# Reading a strand-and-helix interface: a minibinder on an O-methyltransferase

The most distinctive residue of this target site is a tyrosine, the only one in a patch made mostly of nonpolar side chains. It offers a broad aromatic ring and a hydroxyl, so a binder can meet it with greasy surface, polar groups or both. The target is an O-methyltransferase from Acidobacteriota, possibly one domain of it. The binder is a minibinder of 64 residues. The structures and the effects described here are all computed: plausible predictions from a model, not measurements.

Target sequence: MIDQVEGDFDIVFNDVDKHYCPEVFRKAAGRIRVGGLLVTDNVLWSGRVADASVRDRDTTAIRSFNKMLFADERFYATIIPLRDGVAIGLRVQ

Starting binder sequence: MLIIEKDGYRLEVERDVDEDGNPVYRWTLTDPDGEVGENSPSANAPASRVEYFFRAMIEVMASQ

This is the structural model for those sequences.
Amino acid sequence: MIDQVEGDFDIVFNDVDKHYCPEVFRKAAGRIRVGGLLVTDNVLWSGRVADASVRDRDTTAIRSFNKMLFADERFYATIIPLRDGVAIGLRVQ
Amino acid sequence: MLIIEKDGYRLEVERDVDEDGNPVYRWTLTDPDGEVGENSPSANAPASRVEYFFRAMIEVMASQ
């Protein structure tokens, strides 16, 4: 069983305007230590990210961020579909 | 099955397999208002870290 790491989380909240989310990920991901978290709010964007007909700048950026996070082998990630979606990435390497 | 509860949140995690036979984890998170969310975990992490991840998930949600 994996023991809980007491007091050791570095948490980065990615709360910028949504069109900046991919750039923030590119710049911050390497600064999150192993065992740290990247938390991004509003990643479902009222369902617009799943609607391919919606192509505005913010929605496109959120899709790109979600893809970048889930493709990055340094992170184990999920999106919690409560509220407007919370993406949680755990730095694992 | 892993069940974690904190501050009115309840997280249930089950191990499953996808259509290619790879292990995945399915989870259901219920918030204090009874709203239920679920999704599959990312496939890009070692299985040994999965319980740690789910404990961190509920801590993040409960801290908001």

The tyrosine is the target's Y76. Beside it run A77, T78, I79 and I80, then a loop with P81, L82 and R83. The target's L37 and V39, along with V86, I88 and L90, add more nonpolar surface. The binder covers this patch with strands 3 and 4, a loop, and helix 1. In the starting model, binder F53 lies against Y76, T78, I88 and L90, while binder W27 covers I80 and P81.

Each design below changes the parent sequence, meaning the best design at that point.

## The helix face

The first design carries R49L. Binder R49, on helix 1, only grazes the target's V34 and L90. The mutation trades a long, charged side chain for a shorter, nonpolar one. It is computed to be unfavorable, and the parent sequence stays as it was. The model gives no reliable placement for L49, so the contacts do not explain the result.

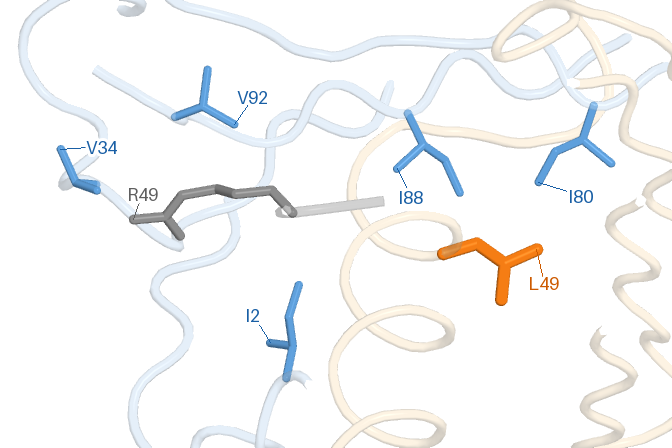
R49L on binder helix 1, laid onto the earlier design's pose, with the old side chain gray, the new one orange and target residues including V34, I88 and V92 blue. These views use one predicted model apiece and draw its polar contacts as dashes; the text counts only contacts that most of the models share.

The next design, M61L, changes a residue further along the same helix. Binder M61 sits against the target's I80 and V86. Both side chains are nonpolar, but methionine is unbranched and leucine is branched. M61L is a poorer predicted binder, and M61 is kept. No dependable position emerges for L61; the change of shape may suit this nonpolar pocket less well.

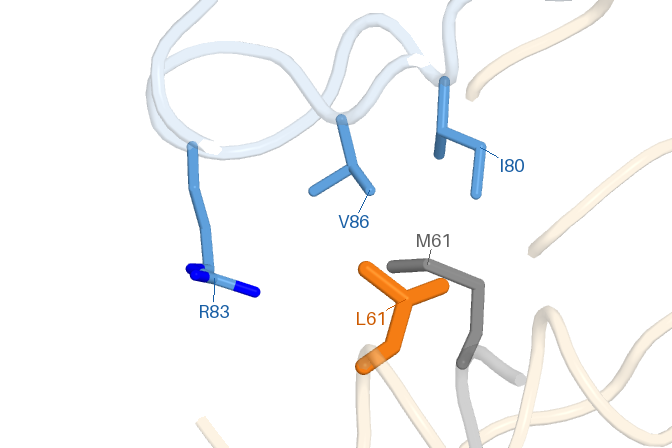
M61L on binder helix 1, near the target's I80, R83 and V86.

## The strands beside the target's loop

L29A moves to strand 3, where binder L29 rests on the target's L82. Alanine keeps the nonpolar character but removes most of the side chain. The mutation is predicted to diminish binding, so L29 remains in the parent sequence. The new contacts cannot be read with confidence, though lost bulk against L82 is a likely cause.

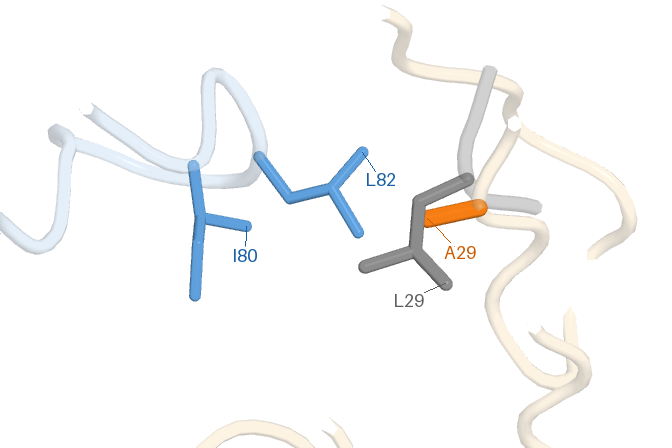
L29A on binder strand 3, near the target's I80 and L82.

E38S lies on strand 4. Binder E38 has only slight contact with the target's P81, and serine replaces its negative charge with a small, neutral, polar side chain. This design is a far better predicted binder and becomes the new parent sequence. S38 still only brushes P81, while the side chain of binder S42 gains a hydrogen bond to the backbone of A77. Removing a charge beside nonpolar P81 may help, but these contacts do not fully explain so large an effect.

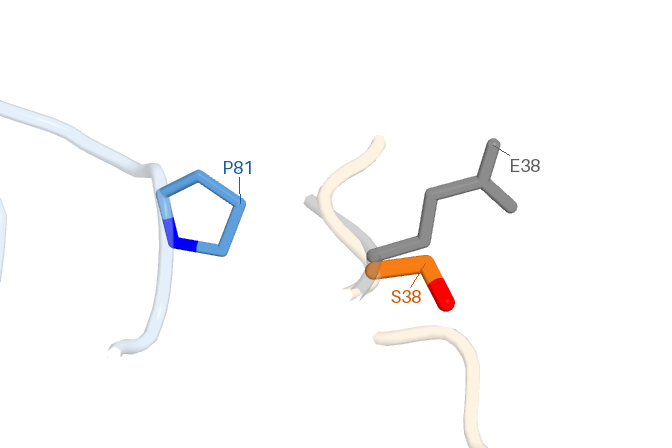
E38S on binder strand 4, near the target's P81.

Another design combines A45P/R49K/F54G/E59M. In the parent model, binder A45 sits against Y76, R49 against L90, and F54 lightly meets Y76; E59 has no steady target contact. Together, the mutations are computed to be strongly unfavorable, and none is carried forward. None of the new side chains is placed reliably. Losing F54's aromatic bulk could contribute, but the design cannot separate the four effects.

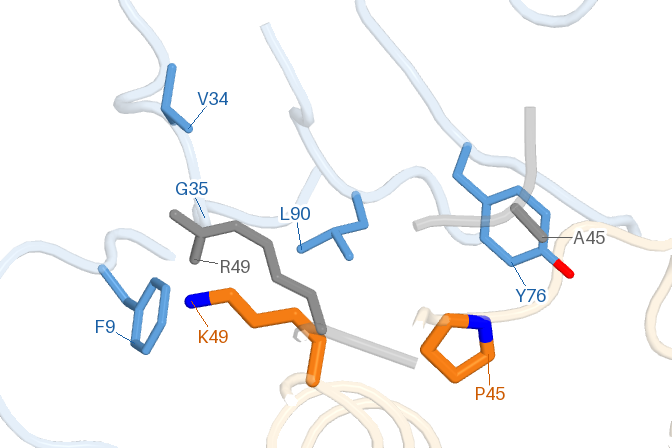
R49K and A45P, laid onto the earlier design's pose, with target residues including Y76 and L90.

V36L is a small change on strand 4: one branched nonpolar residue for a slightly larger one. Binder V36 makes only glancing contact with the target's L82. Even so, V36L is a far poorer predicted binder, and V36 is retained. The model does not settle L36 convincingly, and such a slight original contact leaves the size of the loss unexplained.

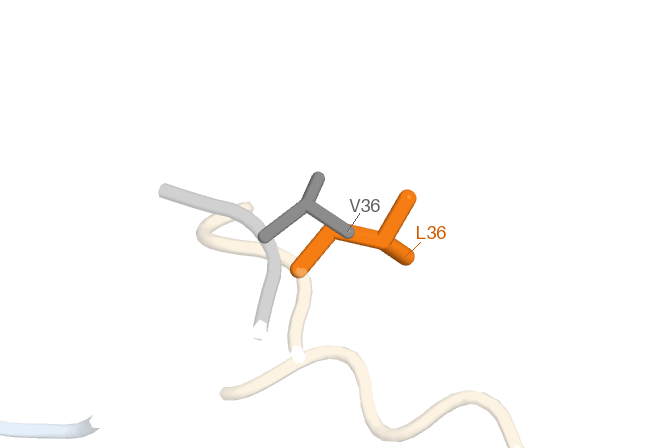
V36L on binder strand 4, with no target residue close enough to be drawn.

At the neighboring position, G37F puts a large aromatic ring where glycine has no side chain. Binder G37 lies at the margin of contact with P81 and L82. The mutation is predicted to diminish binding greatly, and the parent sequence keeps its glycine. F37 has no trustworthy placement; its added bulk may simply be hard to accommodate here.

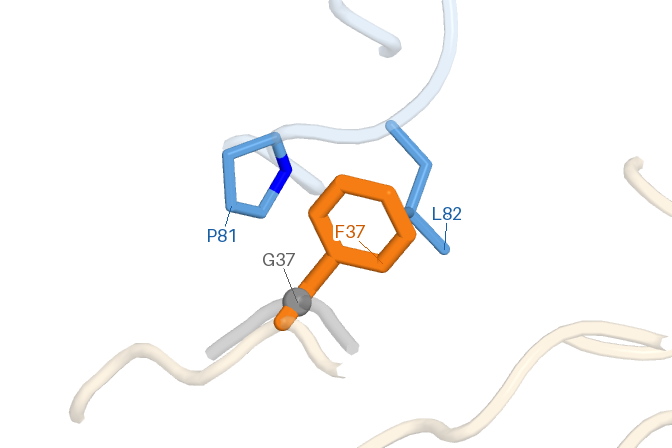
G37F on binder strand 4, laid onto the earlier design's pose, near the target's P81 and L82.

## The strand pairing around T78

W27Y exchanges one aromatic residue for another on strand 3. In the parent model, binder W27 covers the target's T78 and I80. Tyrosine is smaller and carries a hydroxyl. W27Y is a better predicted binder and joins E38S in the parent sequence.

Y27 now packs against T78 and hydrogen-bonds to it, and its side chain also bonds to the backbone of I79. Nearby, P41 meets T78, and the side chain of Y52 bonds to the backbone of G35. S42 gives up its contact with F70 and its side-chain bond to A77, but its own backbone now bonds to Y76. The likely advantage of tyrosine is an aromatic ring and a hydroxyl in one side chain.

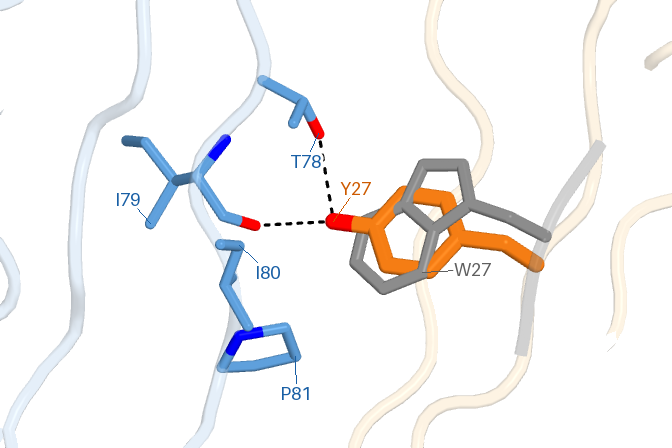
W27Y on binder strand 3, near the target's T78, I79, I80 and P81.

The group Y27F/L29R/N39G/S63D changes several parts of the binder. Y27 has the contacts just described, L29 covers L82, and the side chain of N39 bonds to the backbone of I79. S63 has no steady contact. This design is computed to be highly unfavorable, and the parent sequence is unchanged. The new side chains lack a confident arrangement. Y27F and N39G both remove polar groups used in the parent model, a plausible but unseparated cause.

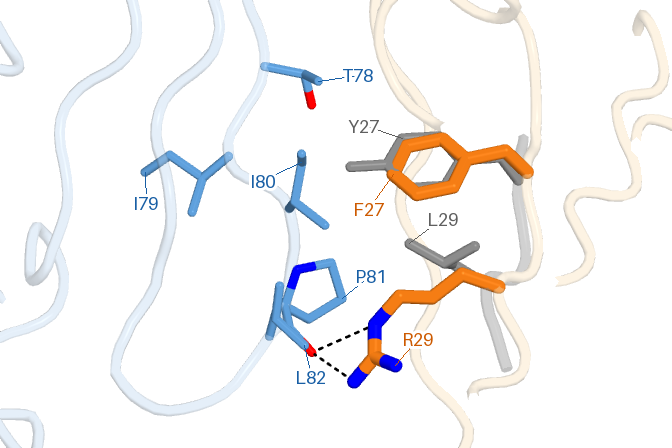
Y27F and L29R on binder strand 3, near target residues including T78, I79 and L82.

P41L replaces a rigid proline with a flexible nonpolar residue on strand 4. Binder P41 touches Y76 and T78. The predicted binding is essentially unchanged, so P41 stays in the parent sequence. L41 meets Y76, A77 and T78; the backbone of S40 bonds to T78, F53 reaches L37, and V60 reaches I11. Both residues are nonpolar, which may be why either is accepted.

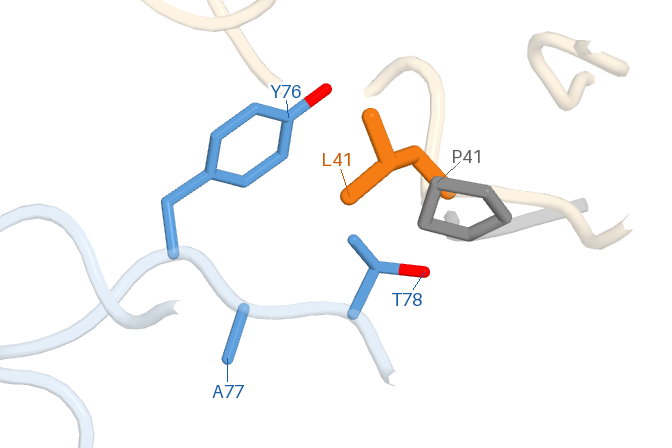
P41L on binder strand 4, near the target's Y76, A77 and T78.

The next group is G37T/N39F/N44D/V60I. G37 skirts P81 and L82, N39 bonds through its side chain to the backbone of I79, N44 lightly meets Y76, and V60 packs against V39 and I88. The combined design is a much poorer predicted binder, and all four parent residues are kept. None of the replacements has a reliable pose. N39F removes a polar side chain that was satisfying target backbone, but the blame cannot be assigned to it alone.

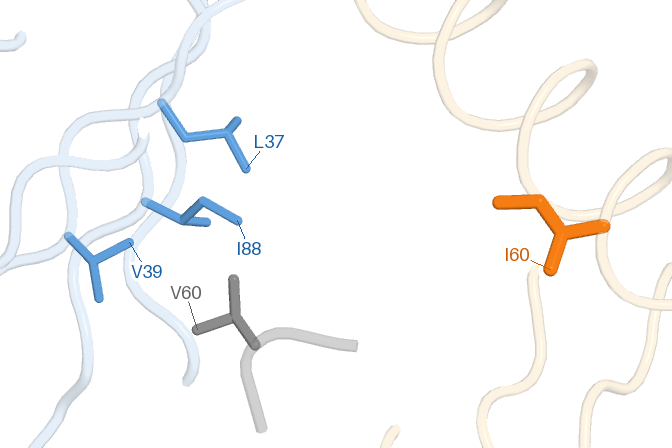
V60I on binder helix 1, laid onto the earlier design's pose, near the target's L37, V39 and I88.

Y25R/Y27D/E35R/F53N replaces aromatic residues with charged or polar ones and reverses the charge at E35. Y25 slightly touches Y76, E35 slightly touches L82, Y27 engages T78 and I79, and F53 spans Y76, A77, T78, I88 and L90. Together, these mutations are predicted to diminish binding severely; the parent sequence stands. The model offers no dependable new contacts. Losing aromatic surface at a largely nonpolar site is a reasonable explanation for the group, not for any one member.

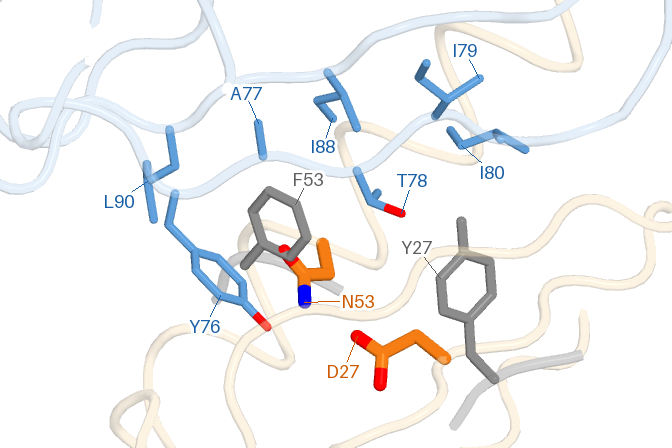
F53N and Y27D, laid onto the earlier design's pose, near target residues including Y76, T78, I88 and L90.

## The loop and its neighbors around Y76

A45S makes a small change in the binder loop, adding a hydroxyl where A45 rests against Y76. It is computed to be very unfavorable, and alanine is retained. S45 cannot be placed with confidence. The added polarity may be unwelcome against the tyrosine ring, although that alone hardly accounts for the size of the effect.

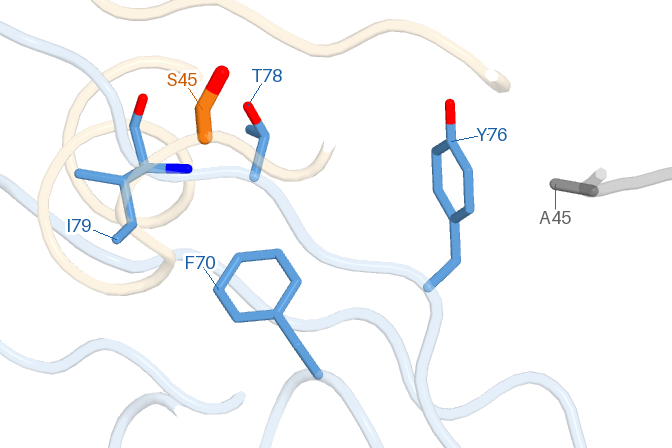
A45S in the binder loop, laid onto the earlier design's pose, near the target's F70, Y76, T78 and I79.

Y27M returns to strand 3, where Y27 both packs against T78 and forms hydrogen bonds to T78 and the backbone of I79. Methionine is nonpolar and has no hydroxyl. Y27M is a far poorer predicted binder, and Y27 is kept. The whole pose shifts: M27 lies against Y76, T78 and I88, while A45 loses its contact with Y76. The new greasy contacts apparently do not make up for the missing hydrogen bonds.

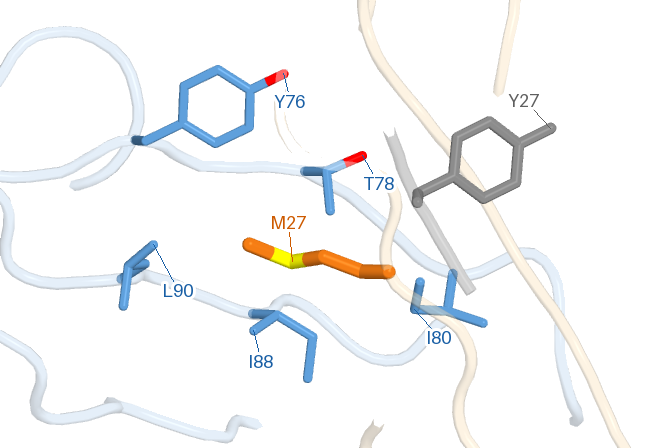
Y27M on binder strand 3, with the old binder laid onto the new pose, near target residues including Y76, T78 and I88.

Y25K/E35A/A45S/M61W combines changes across the interface. Y25 makes slight contact with Y76, E35 with L82; A45 rests on Y76, and M61 covers I80, L82 and V86. The group is predicted to weaken binding greatly, and none of it enters the parent sequence. The replacements have no clear placement. A45S is also strongly unfavorable alone, so it may contribute, but the other effects remain entangled.

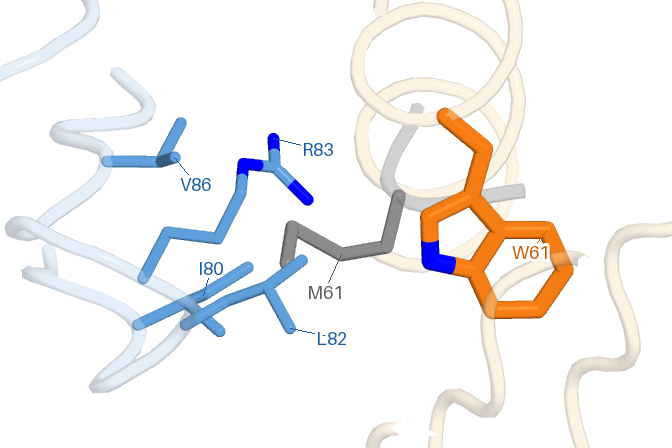
M61W on binder helix 1, near the target's I80, L82, R83 and V86.

S42Q lengthens a polar side chain on strand 4. In the parent model, the backbone of S42 bonds to Y76. The mutation is predicted to be neutral, so serine remains. Q42's side chain bonds to the backbones of F70 and A77 and lies against F70, while its backbone pairs with that of A77. Y27 gains contact with I80 and P46 with Y76, but F53 loses A77. The new polar contacts may be offset by the loss of the old ones.

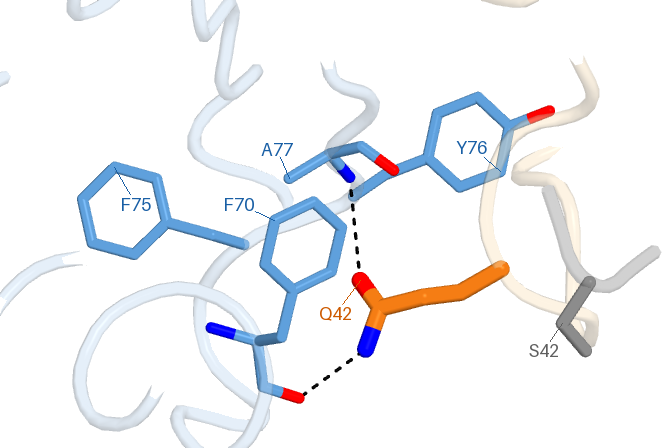
S42Q on binder strand 4, near the target's F70, F75, Y76 and A77.

P41L/A45L/S48E/R49L joins changes on strand 4, the loop and helix 1. P41 touches Y76 and T78, A45 touches Y76, R49 packs against L90, and S48 has no steady contact. The combination is a better predicted binder and becomes the parent sequence.

L41 and L45 keep their predecessors' target partners, E48 still has no steady contact, and L49 only skims L90. F53 no longer meets A77, nor M57 I88. More nonpolar bulk at L45 may suit Y76, but the benefit cannot be assigned: P41L alone is neutral, and R49L alone is unfavorable in the starting sequence.

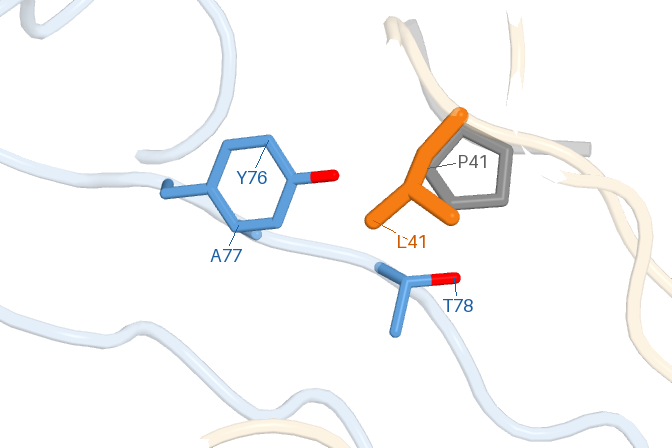
P41L on binder strand 4, near the target's Y76, A77 and T78.

## The outer strand and the helix near F9

E35F puts an aromatic ring in place of a negative charge on strand 4. Binder E35 barely reaches L82. The design shows no meaningful predicted change, and E35 is retained. F35 also makes only slight contact with L82, which fits the neutral result: neither side chain appears to do much here.

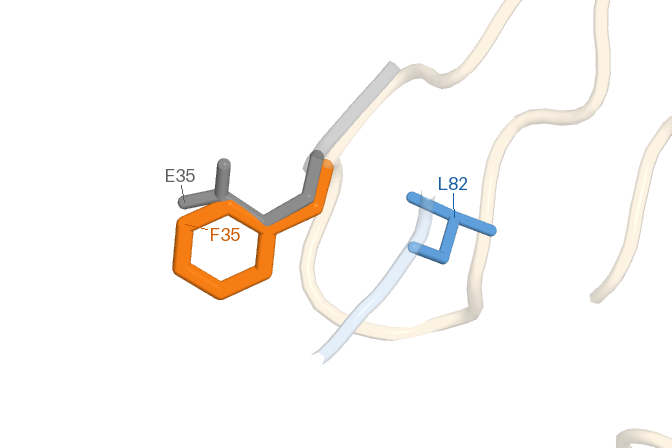
E35F on binder strand 4, near the target's L82.

N44R/L49V/R55K/E59K changes the loop and helix together. N44 lightly touches Y76, L49 grazes L90, R55 grazes F9, and E59 packs against F9. The group is computed to be unfavorable, so the parent sequence remains in place.

R44 packs against Y76 and bonds through its side chain to the backbone of F75. V49, K55 and K59 keep their predecessors' partners, while L41 gains A77, V50 gains Y76, and M57 gains I88. These added contacts do not explain the poorer prediction. The charge reversal in E59K is one possible cause, but it is not isolated.

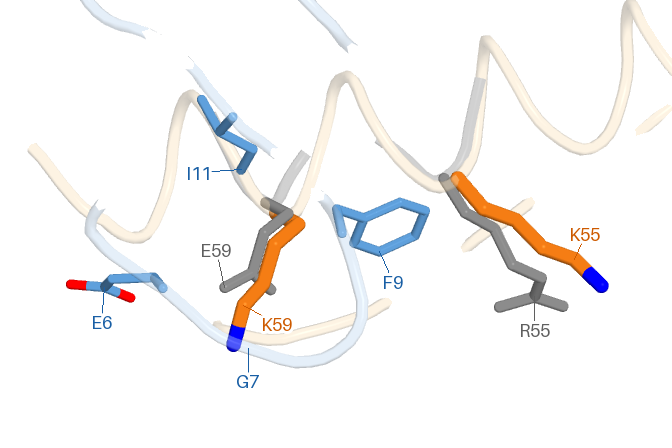
E59K and R55K on binder helix 1, near the target's E6, G7, F9 and I11.

## The assembled interface

The best design overall carries E38S, W27Y and P41L/A45L/S48E/R49L. It is a far better predicted binder than the starting sequence, and its modelled interface is confident.

Final binder sequence: MLIIEKDGYRLEVERDVDEDGNPVYRYTLTDPDGEVGSNSLSANLPAELVEYFFRAMIEVMASQ

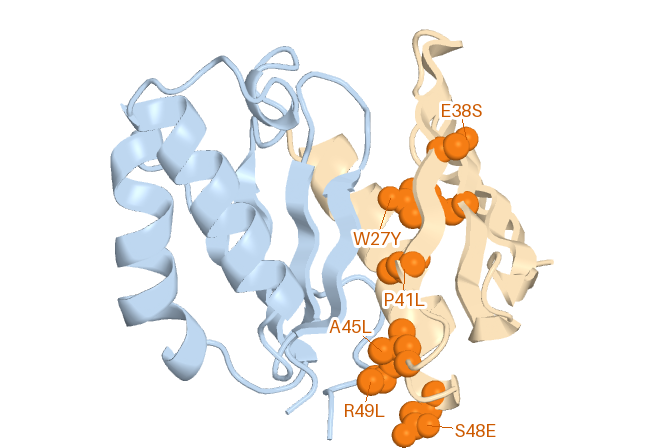
The whole final complex, with the target pale blue, the binder pale orange and the side chains that differ from the start shown as orange spheres.

## What this target wants from a binder

The predictions favor an aromatic side chain with a hydroxyl at binder position 27, facing T78 and I79. Tyrosine is favored over tryptophan, and methionine is strongly disfavored despite its nonpolar contacts. Nearby, N39 supplies a side-chain bond to the backbone of I79. Keeping that polar group is sensible, though its replacements were tested only in groups.

Around Y76, nonpolar surface is the safer choice. Position 41 accepts proline or leucine. At position 45, alanine is preferred to serine, and leucine works within a favorable group. Proline there appears only in an unfavorable group, so not every nonpolar residue can be assumed to fit. F53 spreads aromatic surface across Y76, T78, I88 and L90; it is best kept, although its replacement was never tested alone.

L29 needs nonpolar bulk against L82, and M61 suits I80, L82 and V86 better than leucine does. A56, M57 and V60 complete the helix's nonpolar face, but the evidence for their exact identities is thin.

At the strand margin, the predictions favor serine over glutamate at position 38, valine over leucine at 36, and glycine over phenylalanine at 37. Position 35 is more tolerant, and serine and glutamine at 42 are predicted to be equivalent. Above all, avoid giving up Y27's hydrogen bonds for grease alone, adding bulk at G37, or judging a mutation only by the contacts it gains.